User: A glutamine on a strand of bacterial ribosome-binding factor A hydrogen-bonds with the CDR-H3 loop of this antibody Fv.

Target: MVKESSYRAKRVSHLIQQEISQYLIEELPEMVGFLTVTGVEMPPDLLTAKISVSVLEKNRRESTLRLLQKKVPYFRKLLANRLNLRYNPQLIFVIDHSADYEEKIDQLLELVKKNEPEDKN

Starting design: VH: QVQLVQSGAEVKKPGSSVKVSCKASGYSFNDFIINWVRQAPGQGLEWIGQIIPENDVTNYNAKFQGRVTITVDKSTTTAYMELSSLRSEDTAVYFCAGRDGNGFVIGMYYWGQGTTVTVSS VL: DIQMTQSPSSLSASVGDRVTITCKASQDIKKWLAWYQQKPGKAPKFLIYYAYLLLWGVPDRFSGSGSGTDFTLTISSLQPEDFATYFCQQQYSTPRTFGQGTKLEIK

Structure prediction before any mutation:
């Protein structure tokens, strides 16, 4: 019972990710390989969807978010038609920085390995 | 460009009702969520409820136990909050606040100027 | 209903100080949390959504962090115009609920 709203949010999130990703492939093919939807998160009330995107070129992150935001009314109509939602959630796009952080962590770990004494084993 | 303009201050007797209006301009009204929030003198913010004009779905704070009705008139792009069986503790500034469902932020971004309701004998 | 508890209720700080205000949720709300600033006699001003995302035009000295049940609003170098009351508000479910507020006094 309590978990039903959580499962619905996860299911709708996955469907939104699929639909937005499909749109990017079909309508913005020039962005394929440079813009990827990496995740969608929704709270249980389904009123908002946070859409995480990876933008390969860091200097294009702001302009890409602005482009996506301009298409929000279209995305909301697309989702309404395909997902039969009672209320079309507000969509917000954010940059997924996880690759940036993992690269920095890997660099720091390599520095720690270089500086460690070799006599432990 | 978006403005929320509320009706004027009201002085009411205990046991009566008040209906506060909130006229929206510059809005895609059907894509919006309109909230009502009140603030008693010297006190914090208290959420009363919300309405989704697209499908007239309302959600209310249980504290108001059937005393509140939130409605919209789409033809005039005006939301209304009616509070009945007024008590002295209902004395507060009443705000309408909203978010554009097509906007890029989530939360109560647009606020009316507030309507002071005074309940006294 | 999700209860939001802020601390402290009020604090005094000097211009240039780093200020931290905390907000606790009665259940896991992930990062679905907003912060508002309110000056006397005015409607609240929206500052932060999704725990850490600043609205355009909000100065960079403001930052938000946290996840789950524990959240913070930080002002890195307090300015005279930051005197206000600050509210957190959960964006996770209805009914929407606010913290009781933290009054920040500049002195």
């Amino acid at each position: 019972m309590v978990k039903e709203s959580s499962y619905r949010a996860k299911r709708v999130s996955h469907l939104i990710q699929q639909e937005i990703s499909q749109y990017l492939i079909e309508e913005l093919p020039e962005m394929v390989g440079f813009l990827t939807v990496t995740g969608v998160e929704m709270p249980p009330d389904l009123l908002t969807a946070k859409i995480s995107v990876s933008v390969l070129e860091k200097n294009r992150r702001e302009s890409t978010l602005r482009l996506l935001q301009k298409k929000v009314p279209y995305f909301r109509k697309l989702l309404a038609n395909r997902l039969n939602l009672r209320y079309n959630p507000q969509l917000i796009f954010v940059i997924d920085h996880s690759a940036d952080y993992e690269e920095k962590i890997d660099q720091l770990l390599e520095l720690v390995k270089k500086n460690e004494p070799e006599d432990k084993n | 460009q978006v403005q929320l303009v509320q009706s004027g201050a009201e002085v009411k007797k205990p046991g009566s009702s008040v209906k506060v209006s909130c006229k929206a301009s510059g809005y895609s009204f059907n894509d919006f969520i309109i909230n009502w929030v009140r603030q008693a003198p010297g006190q914090g913010l208290e959420w009363i409820g919300q309405i989704i004009p697209e499908n007239d779905v309302t959600n209310y704070n249980a504290k108001f136990q059937g005393r509140v009705t939130i409605t919209v008139d789409k033809s005039t792009t005006t939301a209304y909050m009616e509070l009945s069986s007024l008590r002295s503790e209902d004395t507060a500034v009443y705000f309408c606040a909203g978010r554009d469902g097509n906007g890029f932020v989530i939360g109560m971004y647009y606020w009316g100027q507030g309507t002071t309701v005074t309940v006294s004998s | 209903d999700i209860q939001m508890t802020q601390s402290p209720s009020s604090l005094s700080a000097s211009v240039g100080d780093r200020v931290t205000i905390t907000c606790k949720a009665s259940q896991d709300i992930k990062k679905w949390l907003a912060w508002y600033q309110q000056k006397p006699g005015k409607a609240p001003k929206f500052l932060i959504y999704y725990a850490y995302l600043l609205l355009w035009g909000v100065p960079d000295r403001f930052s938000g962090s946290g996840s789950g049940t524990d959240f913070t609003l930080t002002i890195s170098s307090l300015q005279p115009e930051d005197f206000a009351t600050y509210f957190c508000q959960q964006q996770y479910s209805t009914p929407r609920t606010f913290g009781q507020g933290t009054k920040l006094e500049i002195k």

How are candidates compared?

Reply: Each is judged against the template, the best design so far. All structures and binding outcomes are computational estimates, not measurements. Target residues, like that glutamine, Gln90, have no prefix; H: and L: mark the antibody's heavy and light chains, numbered sequentially.

User: H:Ile106 in CDR-H3 rests against Thr48, Gln90 and Ile92. How would H:I106P change the interaction?

Reply: It is predicted to strengthen it, and joins the template. Proline keeps the Ile92 contact and H:Arg99 gains packing against Leu47, though H:Gly103 loses its Gln90 hydrogen bond. Proline may usefully stiffen the loop.

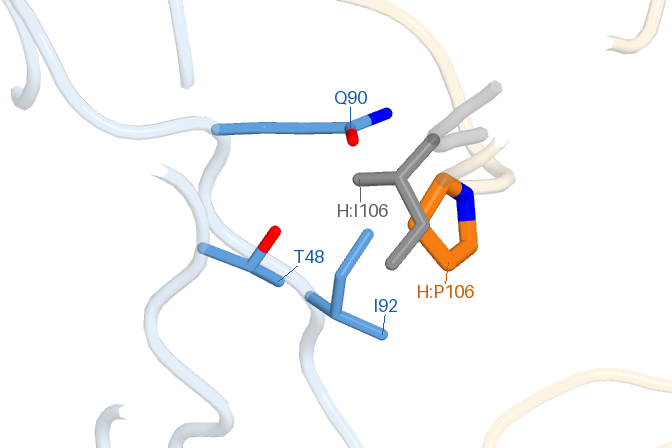
H:I106P beside Thr48, Gln90 and Ile92, with the old side chain gray, the new orange and target residues blue. These views use one predicted model apiece and draw its polar contacts as dashes; only those that persist from model to model count as bonds in the text.

User: L:Leu53 in CDR-L2 grazes Val94. Should L:L53F bind worse than the template?

Reply: Yes, the prediction is far worse, with no reliable pose. The ring may be too bulky here.

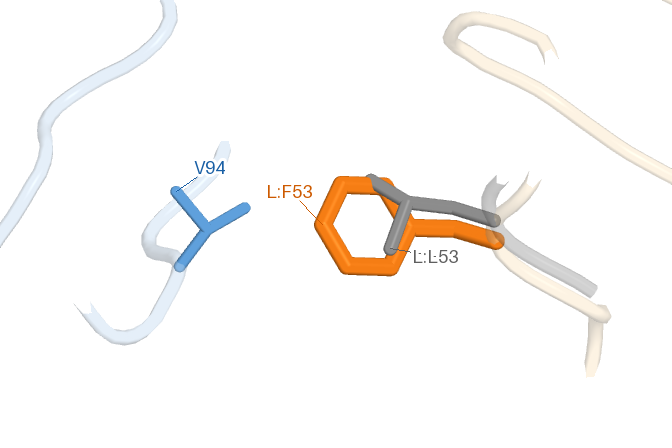
L:L53F near Val94.

User: H:Phe104 in CDR-H3 lies against Gln69. Is H:F104S a gain, a loss or neutral?

Reply: Neutral, as modelled, so the template stands. Serine touches Val72, and new hydrogen bonds link H:Gly103 to Leu91 and L:Tyr50 to Lys50, perhaps offsetting H:Arg99's lost contacts with Leu47 and Thr48.

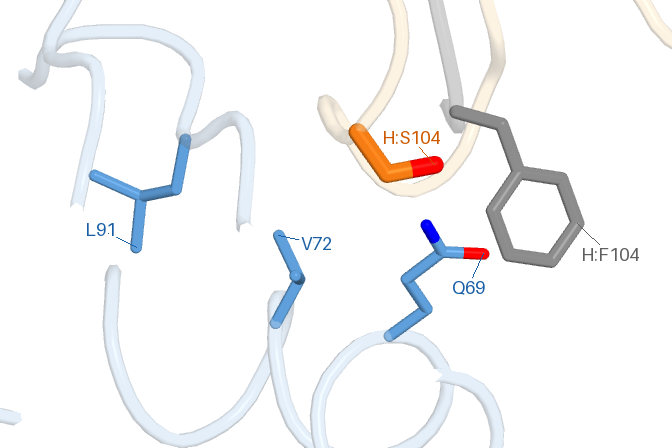
H:F104S with Gln69, Val72 and Leu91.

User: In CDR-L3, L:Tyr92 packs against Pro44 and L:Thr94 brushes Asp45. What would L:Y92L with L:T94Y do?

Reply: They would greatly weaken predicted binding, leaving the pose uncertain. Aromatic rings stack well on proline, so losing one may matter, but neither mutation is isolated.

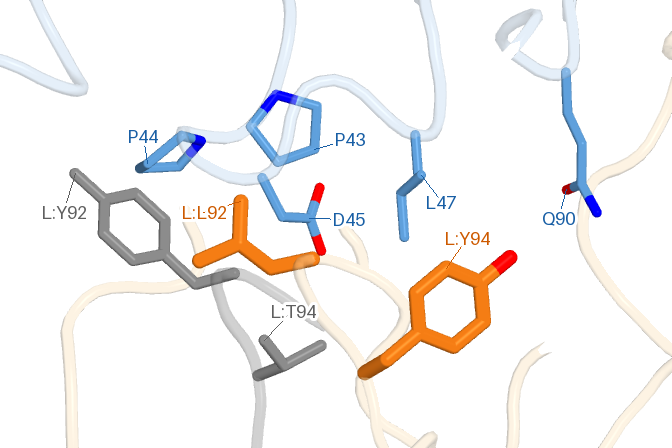
L:Y92L and L:T94Y near Pro43, Pro44 and Asp45.

User: H:Phe104 meets Gln69, while L:Tyr50 in CDR-L2 hydrogen-bonds to Glu41 and leans on Lys50. Should H:F104P with L:Y50N bind worse?

Reply: Yes, much worse by computation, and no dependable complex emerges. Asparagine may fall short of Glu41, or proline may distort the loop.

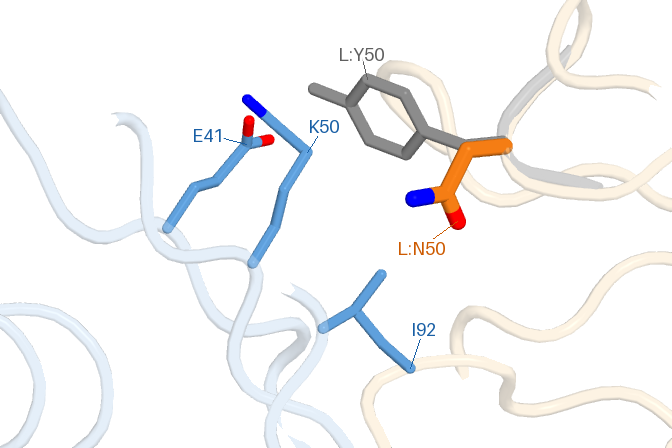
L:Y50N laid onto the earlier pose, near Glu41, Lys50 and Ile92.

User: H:Asn55 in CDR-H2 hydrogen-bonds to Arg86's backbone; H:Asn102 in CDR-H3 bonds to Arg76 and touches Pro73. How would you label H:N55Y with H:N102F?

Reply: A large predicted loss, without a trustworthy pose. Either ring could disrupt a small amide's hydrogen bonding.

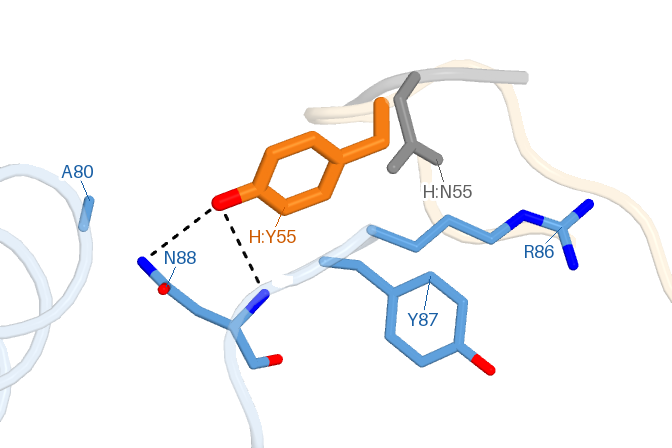
H:N55Y near Arg86, Tyr87 and Asn88.

User: Framework residue L:Tyr49 contacts Ile92. How would L:Y49K affect binding?

Reply: It is expected to weaken it sharply. The antibody has no clear placement; charged lysine is probably a poor partner for hydrophobic Ile92.

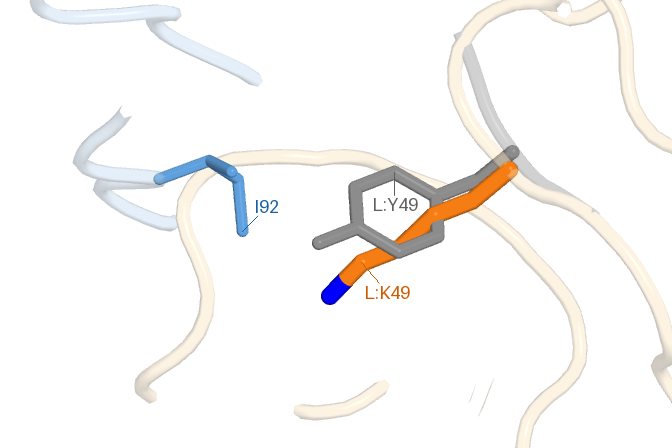
L:Y49K laid onto the earlier pose, beside Ile92.

User: Should L:Y92M alone, replacing the ring against Pro44, bind worse?

Reply: Yes, far worse in the model, with no settled pose. A flexible hydrophobic chain apparently cannot replace tyrosine's flat face.

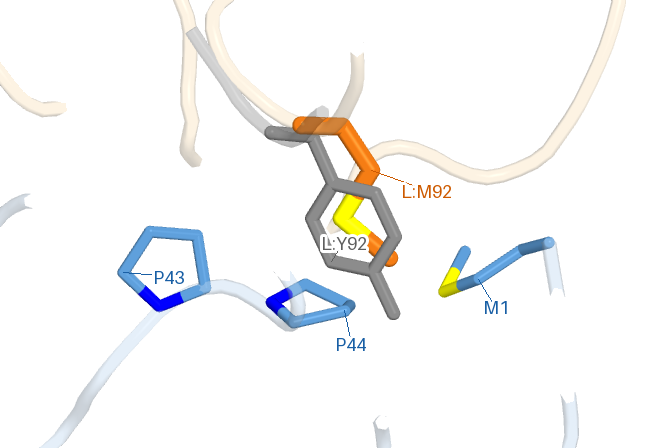
L:Y92M near Pro43 and Pro44.

User: H:Asp100's backbone bonds to Gln90, and L:Arg96 in CDR-L3 forms a salt bridge with Asp45. Is H:D100L with L:R96Q a gain, a loss or neutral?

Reply: A heavy computed loss, with the pose unresolved. Neutral glutamine cannot keep the salt bridge, though leucine might also disturb CDR-H3.

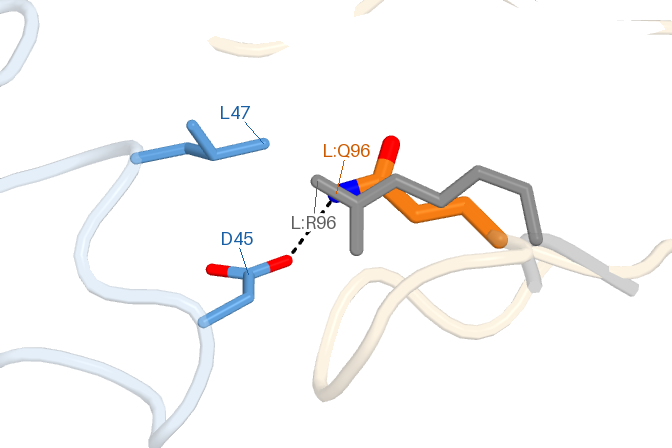
L:R96Q near Asp45 and Leu47.

User: Returning to H:Phe104 against Gln69 and L:Leu53 skimming Val94, how would H:F104Y with L:L53F change the interaction?

Reply: They are predicted to weaken it greatly, giving no credible pose. L:L53F did that alone, so this says little about H:F104Y.

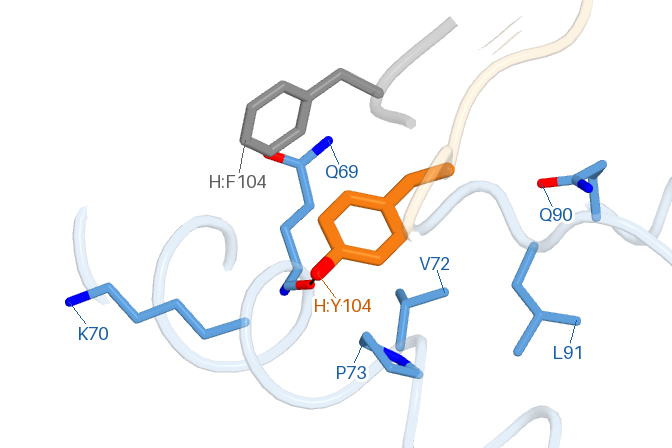
H:F104Y near Gln69, Val72 and Pro73.

User: H:Gly107 in CDR-H3 makes no lasting target contact, whereas L:Tyr92 covers Pro44. Should H:G107F with L:Y92V bind worse?

Reply: Yes, expected binding is far poorer and the pose unreliable. Every candidate lacking L:Tyr92 suffers, suggesting its ring matters, although phenylalanine could also crowd the loop.

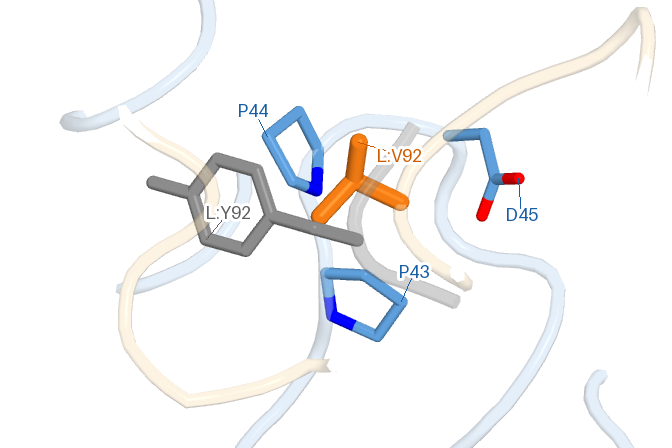
L:Y92V near Pro43, Pro44 and Asp45.

User: H:Gly101 in CDR-H3 hydrogen-bonds to Arg76 through its backbone. Which label fits H:G101Q?

Reply: A predicted gain, carried into the template. Glutamine keeps that bond, adds one to Asn88's backbone and packs against Gln90. H:Gly103 regains its Gln90 bond, while H:Arg99 loses its Leu47 packing. The side chain seems to fill an unused polar space.

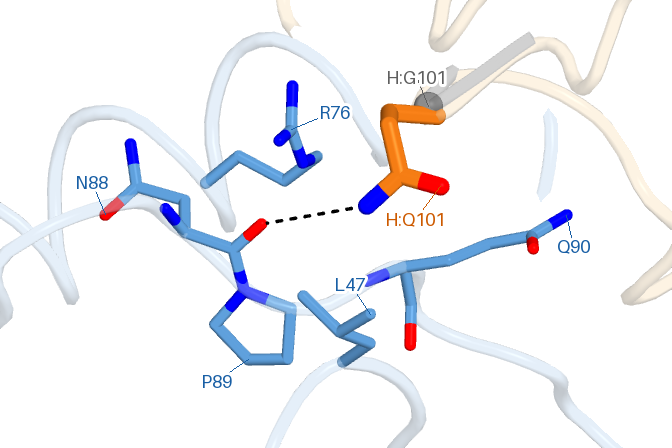
H:G101Q among Arg76, Asn88 and Gln90.

User: How would H:G103A change things, given that glycine's backbone bond to Gln90?

Reply: It would markedly weaken modelled binding. The bond survives, but H:Gln101's packing shifts from Gln90 to Arg76, and H:Pro106 loses a Thr48 contact present in this template. These shifts hardly explain the drop; the loop may need glycine's backbone freedom.

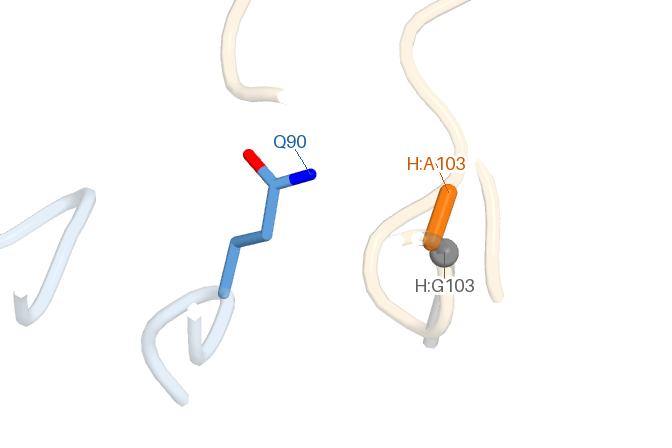
H:G103A beside Gln90, with the old binder laid onto the new pose.

User: H:Pro106 sits against Thr48 and Ile92, and L:Gln91 in CDR-L3 just reaches Pro43 and Asp45. Should H:P106D with L:Q91K bind worse?

Reply: Yes, far worse by prediction. Aspartate hydrogen-bonds to Thr48 but leaves Ile92, lysine stays marginal, and contacts around Arg76 rearrange. Partly burying either charge could be costly.

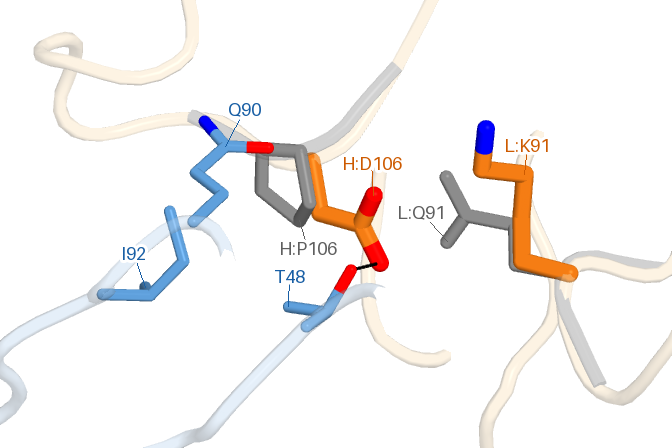
H:P106D and L:Q91K with Thr48, Gln90 and Ile92.

User: With H:Gly103 bonded to Gln90 and H:Phe104 on Gln69, is H:G103E plus H:F104L a gain, a loss or neutral?

Reply: A large computed loss. Both contacts persist and leucine reaches Ile92, but H:Asp100 loses its Gln90 bond and H:Pro106 leaves Thr48. Given the alanine result, removing glycine is the likelier cause.

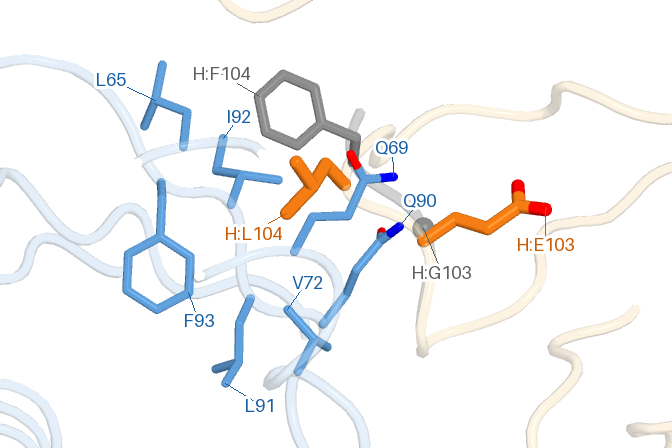
H:G103E and H:F104L near Gln69, Gln90 and Ile92.

User: H:Arg99 in CDR-H3 hydrogen-bonds to Thr48, Gln90 and Leu47's backbone, and H:Phe104 touches Gln69. How would H:R99E with H:F104S change the interaction?

Reply: They are predicted to strengthen it, and both enter the template. Glutamate makes no persistent target contact, and serine stays against Gln69. H:Glu54 gains a salt bridge with Arg76, and H:Gln101 packs there instead of on Gln90. Serine was neutral on an earlier template, hinting that the charge reversal helps near this arginine-bearing surface, but no candidate isolates it.

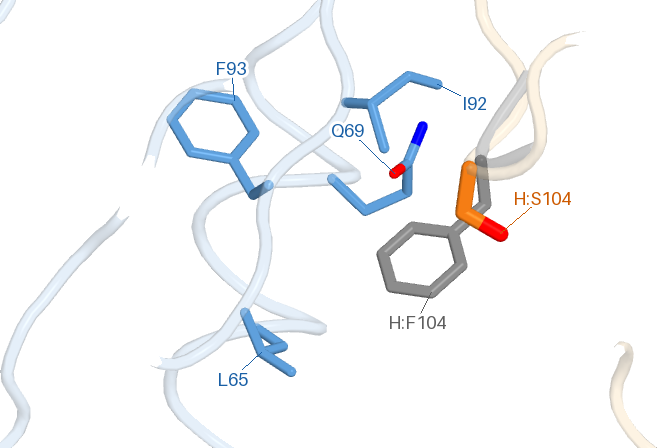
H:F104S near Leu65, Gln69 and Ile92.

User: Which design is best overall?

Reply: The one carrying H:R99E, H:G101Q, H:F104S and H:I106P, predicted to bind far better than the start, with a confidently modelled interface.

Its sequence: VH: QVQLVQSGAEVKKPGSSVKVSCKASGYSFNDFIINWVRQAPGQGLEWIGQIIPENDVTNYNAKFQGRVTITVDKSTTTAYMELSSLRSEDTAVYFCAGEDQNGSVPGMYYWGQGTTVTVSS VL: DIQMTQSPSSLSASVGDRVTITCKASQDIKKWLAWYQQKPGKAPKFLIYYAYLLLWGVPDRFSGSGSGTDFTLTISSLQPEDFATYFCQQQYSTPRTFGQGTKLEIK

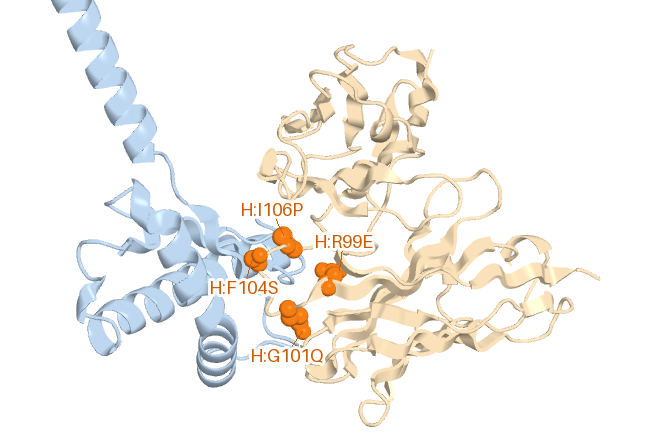
The final complex, with the target pale blue, the binder pale orange and mutated side chains as orange spheres.

User: What does this target want from a binder?

Reply: The predictions favor a CDR-H3 whose backbone hydrogen-bonds to Gln90 through H:Asp100, H:Gly103 and H:Val105. That loop does best with glycine at H:103, proline at H:106 against Thr48 and Ile92, and glutamine at H:101 reaching Asn88. H:104 need not be aromatic, and serine there pairs well with glutamate at H:99.

Around it, they favor light-chain aromatics: L:Tyr92 on Pro44, L:Tyr49 near Ile92 and, with less direct evidence, L:Trp32 and L:Tyr50 on Glu41. Polar partners complete the modelled interface, though none is tested alone: L:Arg96 for Asp45, H:Glu54 for Arg76 and H:Asn55 for Arg86's backbone.

They disfavor side chains at H:103, aliphatic replacements at L:92, lysine at L:49, phenylalanine at L:53, and aspartate at H:106 combined with lysine at L:91.